# Nanobody design against ribose 5-phosphate isomerase B

The target was bacterial ribose 5-phosphate isomerase B: MKIAIGADHGGYRLKDELVPIIEALGHEIEDVGCSCEQSVDYPDYALPVCEMVTSGKADRGILICGTGIGMSIAANKYPGIRCALVHDMFSAKATREHNDTNVLAMGERVIGPGVAAEIVKIWLETPFSNADRHIGRVNKVMELEKRFTVHP

The starting nanobody, numbered sequentially along its chain, was: QVQLVESGGGLVQAGGSLRLSCAASGLTISRHPLGWFRQAPGKEREFVAAISRGGLTFYADSVKGRFTISRDNSKNTQYLQMNSLKPEDTAVYYCAASSRAKVFKPEYYDYWGQGTQVTVSS

Predicted starting complex, target first:
Amino acid sequence: MKIAIGADHGGYRLKDELVPIIEALGHEIEDVGCSCEQSVDYPDYALPVCEMVTSGKADRGILICGTGIGMSIAANKYPGIRCALVHDMFSAKATREHNDTNVLAMGERVIGPGVAAEIVKIWLETPFSNADRHIGRVNKVMELEKRFTVHP
Amino acid sequence: QVQLVESGGGLVQAGGSLRLSCAASGLTISRHPLGWFRQAPGKEREFVAAISRGGLTFYADSVKGRFTISRDNSKNTQYLQMNSLKPEDTAVYYCAASSRAKVFKPEYYDYWGQGTQVTVSS
Repeated sequence: MKIAIGADHGGYRLKDELVPIIEALGHEIEDVGCSCEQSVDYPDYALPVCEMVTSGKADRGILICGTGIGMSIAANKYPGIRCALVHDMFSAKATREHNDTNVLAMGERVIGPGVAAEIVKIWLETPFSNADRHIGRVNKVMELEKRFTVHP
Repeated sequence: QVQLVESGGGLVQAGGSLRLSCAASGLTISRHPLGWFRQAPGKEREFVAAISRGGLTFYADSVKGRFTISRDNSKNTQYLQMNSLKPEDTAVYYCAASSRAKVFKPEYYDYWGQGTQVTVSS
């Protein structure tokens, strides 16, 4: 698959460890940054990942900050994104099977690189179940977005 | 100015061992992914091994279990320990350093050594 990945200064080290792991799994990866220690604003790195996912330039996105929480909030503001904040392997599988999540968020200060690598592996390899109940629930989630998005 | 200098190449019998060294100047190796590539006559440069900024190691399938990449940050030097060498390992070996997290292709690397010849006789 094509994977977009981004991080702020609080997550860039974990991002840099995950990039070669994702490549080793056979995926193409687009790293939008950041790659520096300087303080940056996490929404600025969420935006290009979300753009790539919704435009089809990437199949899925991964976002990392200190806790992952800011990235998950920012990504979920972007129309068409279903971002899961995940810090355990059970949730990594469940959010793919049940929620058809297209962006994963994690916190470098919350989990170590070993757990993060296993989460990413599971999340990337797990297909959406396509069960009728889950399709219906995902559609209701996307209908909430339509209802409350302001259009010109 | 960044410079990478390989040493330790040479002629060795099949089944033998060599240790390649790559001394860096002008950059701090602990802040860069590091790699080893090789090129046999008539072939393209191919991935051998890499070590991420954080110390995670990766190997080509053809060398797994036989080769070990490492680094010594205090000496600003990376190493490739090559064991159980085969005639197929004969190539010019290059060390490299990247400013990005990707490690598996030559185009990801910004800095290269001059290469050192490794020849494995049968």

Every structure and binding outcome described here was predicted by computation rather than measured.

## Step 1: K102I and Y108R

Replacing two CDR3 residues, K102I and Y108R, made predicted binding much weaker than in the starting design, which remained the parent. K102 had lain against target E23 and I29 and hydrogen-bonded to the I29 backbone, while Y108 had only grazed E23. The variant could not be placed reliably. Losing a long, positive side chain beside E23 may have hurt, but the two replacements were not separated.

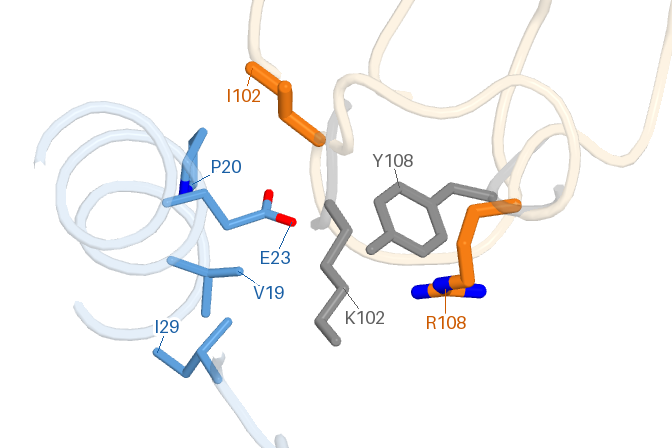
K102I and Y108R overlaid on the parent's pose, with old side chains gray, new ones orange, and target V19, P20, E23 and I29 blue. In every panel, a dashed line is a polar contact in that particular model; the text goes by what most predictions agree on, which may be fewer bonds.

## Step 2: A101K and Y108W

With A101K and Y108W in CDR3, the modelled interaction got far weaker, and both were dropped. The small A101 had rested against target D16 and V19, and Y108 had been peripheral. Lysine could in principle pair with D16, but no dependable binding mode emerged, so its length may have been hard to accommodate.

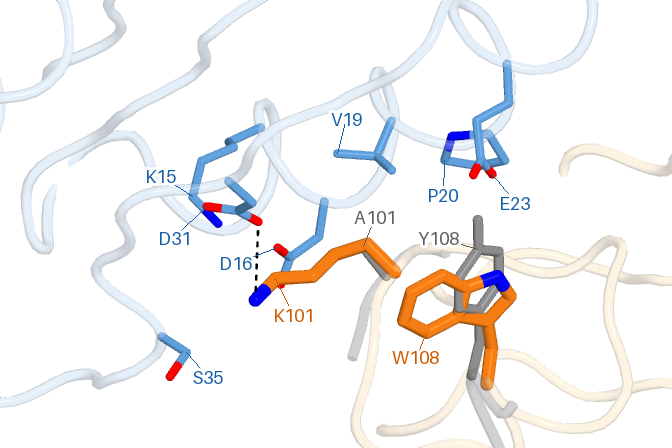
A101K and Y108W near target K15, D16, V19, P20 and E23.

## Step 3: G55D and F58L

The CDR2 pair G55D and F58L gave much weaker predicted binding and was discarded. G55 had made no consistent contact, whereas F58 had covered target P20, I21 and A24, a nonpolar patch on a helix. The variant's placement was uncertain. Leucine may have covered that patch less fully, and aspartate brought negative charge toward an acidic surface.

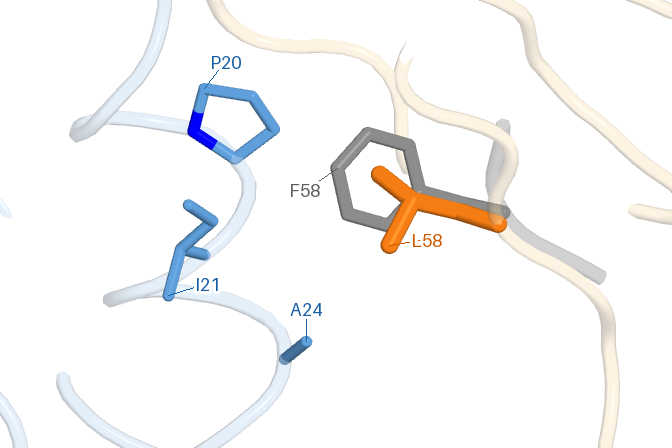
F58L beside target P20, I21 and A24.

## Step 4: G54R and F58Y

Predicted binding was far weaker after G54R and F58Y in CDR2, so the parent stood. The G54 backbone had hydrogen-bonded to target E17, and F58 had lain on the nonpolar patch. No trustworthy new contacts could be read. Arginine may have restricted a loop shape that glycine allowed, or the tyrosine hydroxyl may have suited the patch poorly.

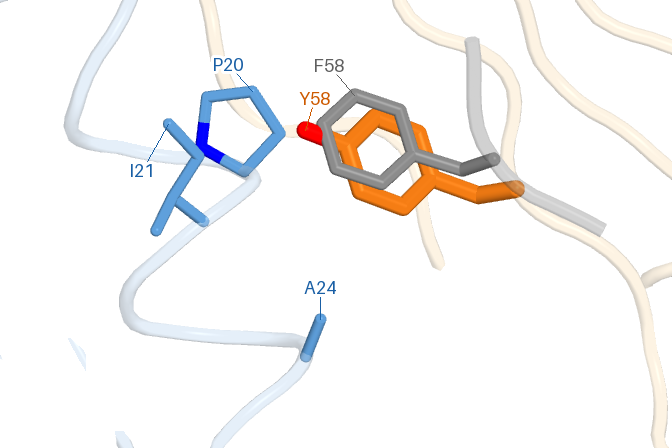
F58Y with target P20, I21 and A24.

## Step 5: G54T and Y108F

Combining G54T in CDR2 with Y108F in CDR3 greatly weakened the modelled interaction, and neither was kept. The parent's backbone bond from G54 to target E17 could not be confirmed, because the variant had no well-defined position. Y108F only removed a hydroxyl at the rim, which made the branched threonine the more plausible cause, though an unproven one.

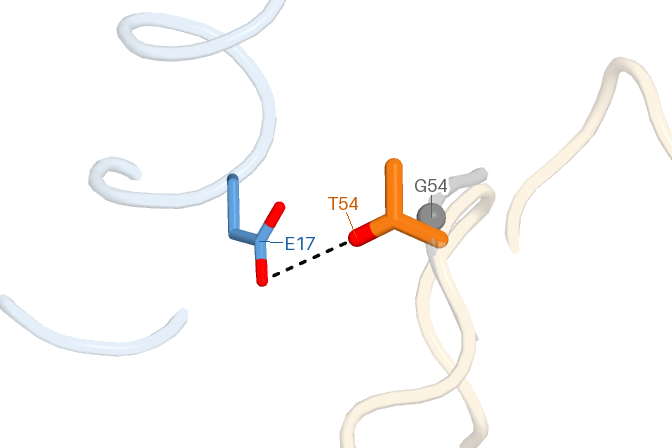
G54T next to target E17.

## Step 6: V103H and F104K

The adjacent CDR3 replacements V103H and F104K left predicted binding much weaker and were set aside. V103 had hydrogen-bonded through its backbone to target E23, and F104 had nestled against target P20, E23 and A24. The variant did not dock convincingly. Although lysine offered a charge complementary to E23, it probably could not replace the ring's broad nonpolar face.

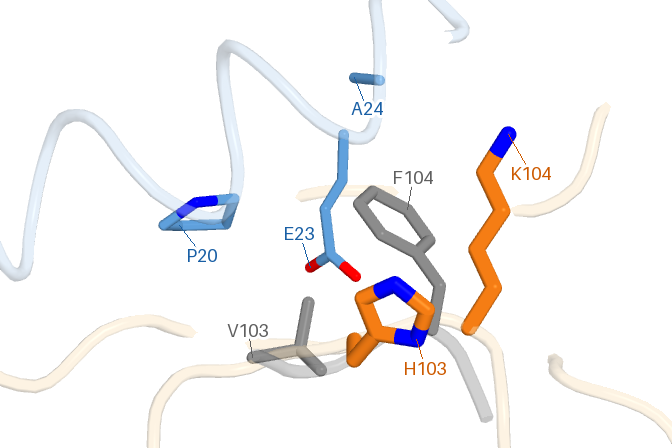
V103H and F104K overlaid on the parent's pose, with target P20, E23 and A24.

## Step 7: F58A and F104L

When F58A and F104L were made together, the modelled interaction got much weaker, and the parent was retained. The two rings, one from CDR2 and one from CDR3, had converged on target P20 and A24. Without them, no reliable complex was predicted. The smaller side chains likely left too little hydrophobic contact, although each one's share was unknown.

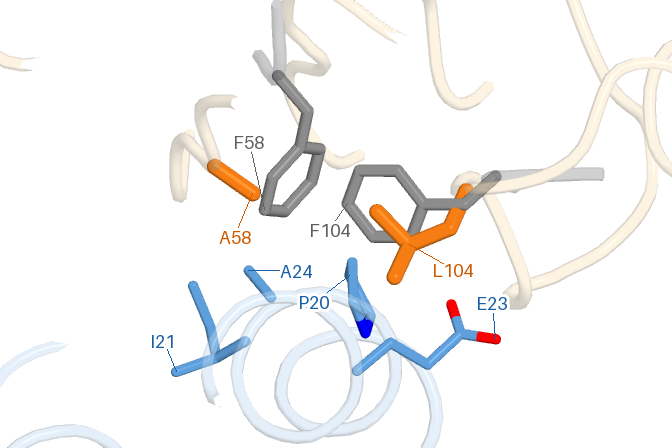
F58A and F104L around target P20, I21, E23 and A24.

## Step 8: R31D and L56I

With R31D in CDR1 and L56I in CDR2, predicted binding was stronger, and this variant became the parent. Binder position 31 made no consistent contact as either residue. L56 had leaned on target I21, whereas I56 only brushed E17 and I21, so the contacts did not explain the gain. A change in loop shape or overall charge was possible, but neither replacement could be credited alone.

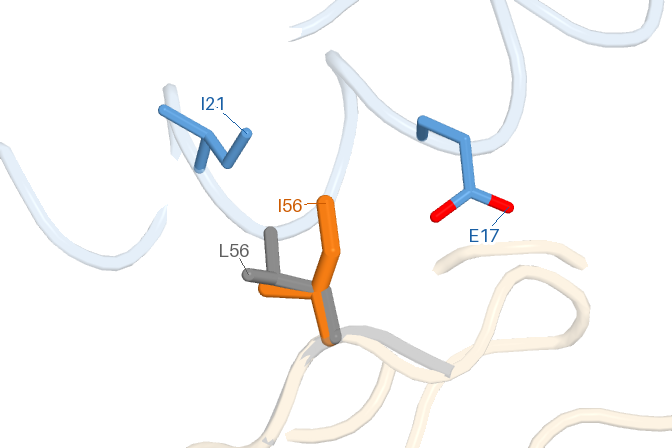
L56I beside target E17 and I21.

## Step 9: R53Y and F104N

R53Y in CDR2 and F104N in CDR3 made the modelled interaction far weaker than the new parent's and were not kept. R53 had formed a salt bridge with target D16, despite lying near the positive target R13. Tyrosine removed that possible repulsion but also the ion pair, while asparagine put a small polar group where F104 had met the helix. Either loss could have accounted for the variant's uncertain placement.

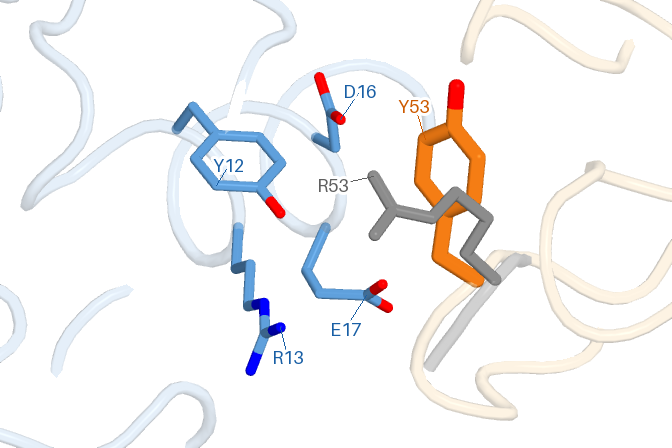
R53Y overlaid on the parent's pose, with target Y12, R13, D16 and E17.

## Step 10: G55D and Y108F

Pairing G55D with Y108F produced much weaker predicted binding, leaving the parent unchanged. In that parent, G55 had lightly touched target E17 and Y108 had skimmed target E23. Neither new residue held a consistent contact. Such small losses hardly explained so large a drop, though aspartate may have been repelled by E17 or altered the CDR2 turn.

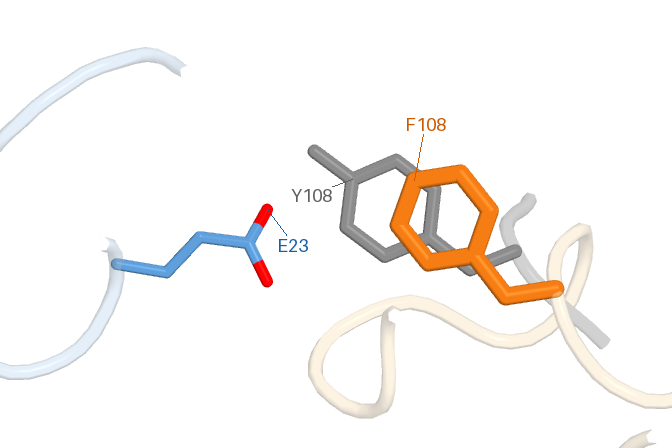
Y108F near target E23.

## Step 11: S52T and R53L

The modelled interaction got far weaker with the CDR2 replacements S52T and R53L, and the pair was dropped. S52 had hydrogen-bonded to target E17, next to the salt bridge between R53 and target D16. The variant's contacts could not be assigned. Threonine kept a hydroxyl but leucine could form no ion pair, so losing R53 was the likelier problem.

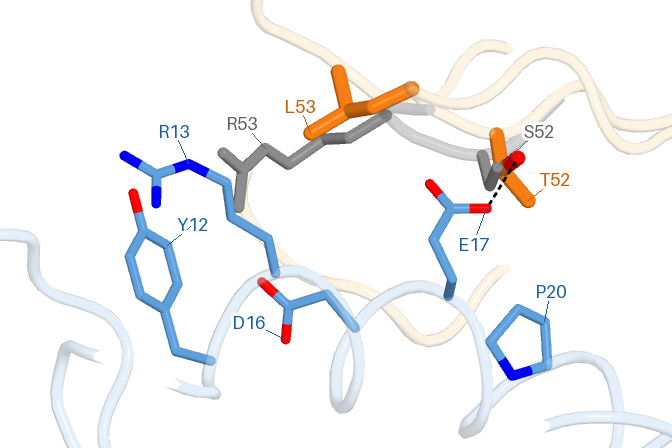
S52T and R53L among target Y12, R13, D16, E17 and P20.

## Step 12: F58Y and F104W

After F58Y and F104W, predicted binding was much weaker, and the parent stayed. Both phenylalanines had fitted around target P20 and A24, whereas their larger replacements yielded no credible arrangement. Aromatic character alone was therefore not enough. The shared patch may have had little room for an added hydroxyl or a second fused ring.

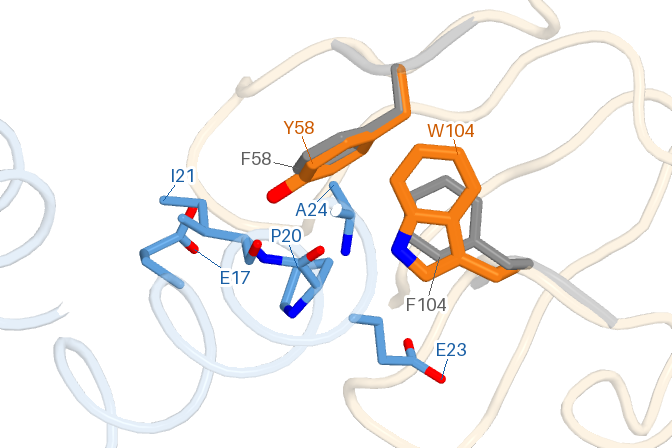
F58Y and F104W overlaid on the parent's pose, with target E17, P20, I21, E23 and A24.

## Step 13: S52A and Y108L

S52A and Y108L together greatly weakened the modelled interaction and were discarded. S52 had supplied a hydrogen bond to target E17, while Y108 had scarcely reached target E23. The new complex was too uncertain to interpret. Alanine's lack of a hydroxyl offered a simple explanation, although a contribution from leucine could not be excluded.

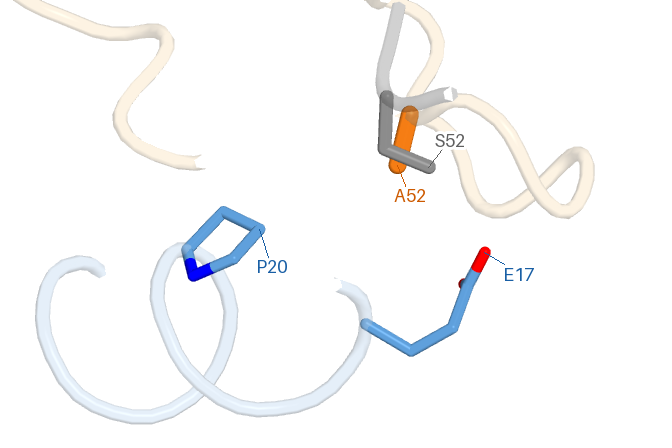
S52A beside target E17 and P20.

## Step 14: G55R and F104Y

Predicted binding was far weaker for G55R with F104Y, so neither was carried forward. G55 had sat at the edge of target E17, but no reliable model showed arginine pairing with it. Losing glycine may have disturbed CDR2, whatever the new charge. Tyrosine also added a polar group to the ring that had contacted target P20, E23 and A24.

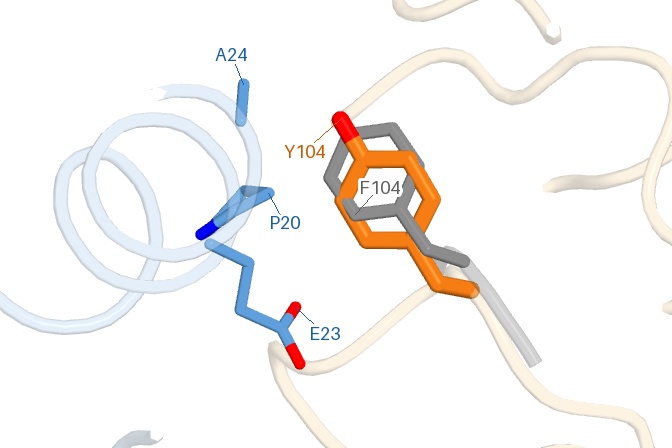
F104Y with target P20, E23 and A24.

## Step 15: F58Y and A101R

Making F58Y alongside A101R left the modelled interaction much weaker, and the parent was kept. F58 had covered the nonpolar patch and A101 had tucked against target D16 and V19, but the variant found no clear position. Arginine, like lysine earlier, may have been too large at 101. However, F58Y had already appeared in other unfavorable pairs and could equally have been responsible.

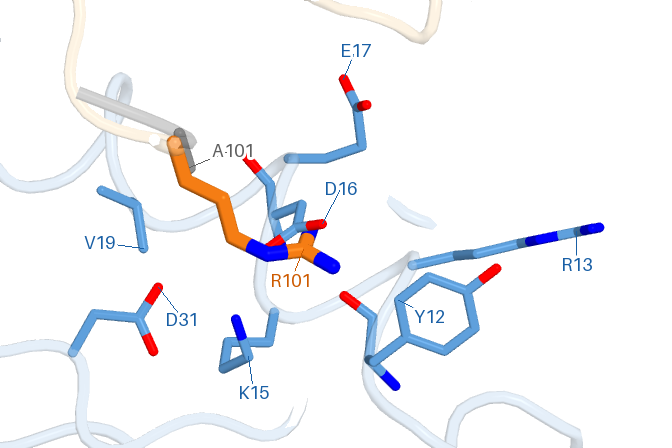
A101R overlaid on the parent's pose, near target K15, D16, E17 and V19.

## Step 16: S52T and Y108E

Combining S52T with Y108E made the modelled interaction stronger, and both passed into the new parent. T52 preserved the hydrogen bond to target E17, and its extra methyl may have helped orient the hydroxyl. E108 had no consistent contact, giving up tyrosine's slight touch on target E23. These contacts did not reveal which replacement helped. Threonine's acceptance here did suggest that R53L had driven the loss in step 11.

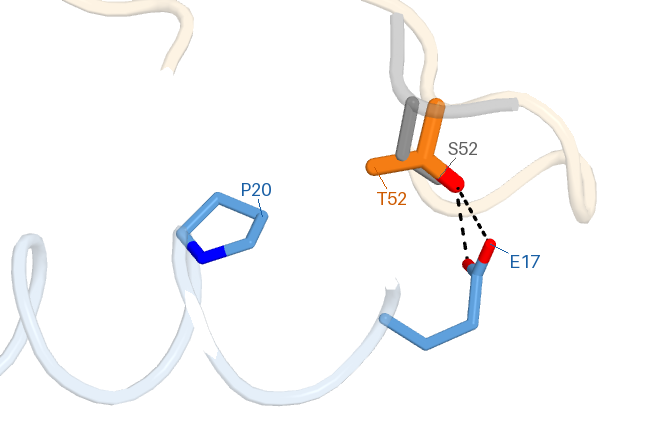
S52T next to target E17 and P20.

## Step 17: A101L and F104L

The CDR3 pair A101L and F104L gave much weaker predicted binding than the parent and was rejected. A101 had fitted against target D16 and V19, and F104 against target P20, E23 and A24. Neither leucine could be placed with confidence. Both positions stayed hydrophobic, which pointed to shape: leucine may have been too bulky at 101, too small at 104, or both.

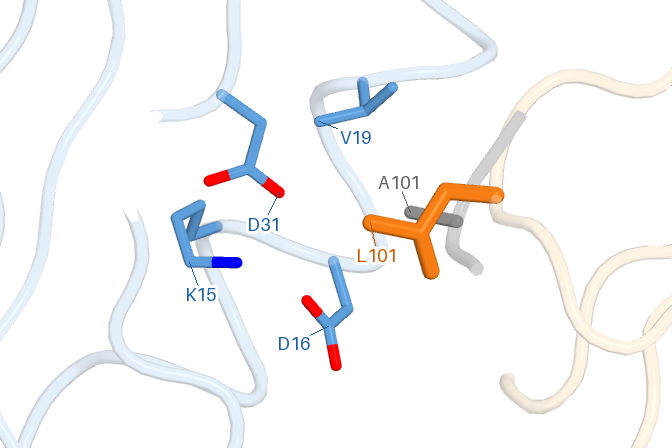
A101L near target K15, D16, V19 and D31.

## R31D, S52T, L56I and Y108E together

The best design came from step 16 and carried R31D, S52T, L56I and Y108E. Its predicted binding was much stronger than the starting nanobody's, although the interface was modelled with only moderate confidence.

Its sequence was: QVQLVESGGGLVQAGGSLRLSCAASGLTISDHPLGWFRQAPGKEREFVAAITRGGITFYADSVKGRFTISRDNSKNTQYLQMNSLKPEDTAVYYCAASSRAKVFKPEEYDYWGQGTQVTVSS

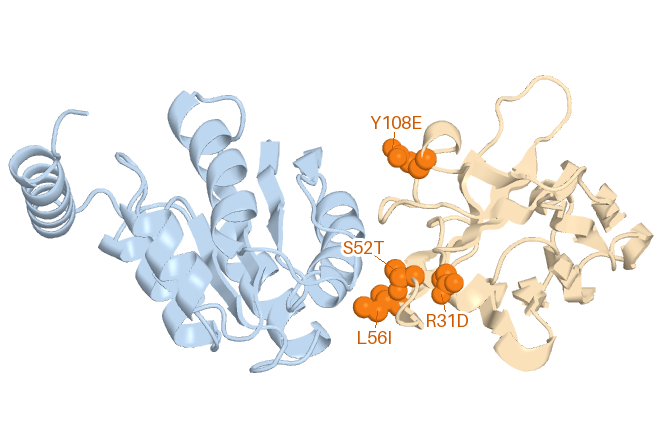
The whole final complex, with the target pale blue, the binder pale orange and the side chains that differ from the start as orange spheres.

## What the predictions favored

The predictions favored a binder that gripped the target's helical surface from D16 to A24 with CDR2 and CDR3. Binder F58 and F104 formed the hydrophobic center around target P20 and A24. Beside them, the acidic target residues were met by a positive side chain at binder 53, for D16, and by a small hydroxyl-bearing residue at 52 and the backbone of G54, for E17. A small A101 suited the space against target D16 and V19, while the long K102 lay along target V19, E23 and I29 and hydrogen-bonded to the I29 backbone.

Because every step changed two residues, these preferences remained inferences. Predicted gains came from pairing a conservative CDR2 replacement with an acidic residue outside the steady contacts. The models argued against replacing either phenylalanine, even with another aromatic, enlarging A101, substituting G54 or G55, or giving up R53, K102 or the hydroxyl at 52. Despite the site's acidity, every variant that introduced lysine or arginine had weaker predicted binding, so preserving the close fit appeared to matter more than adding positive charge.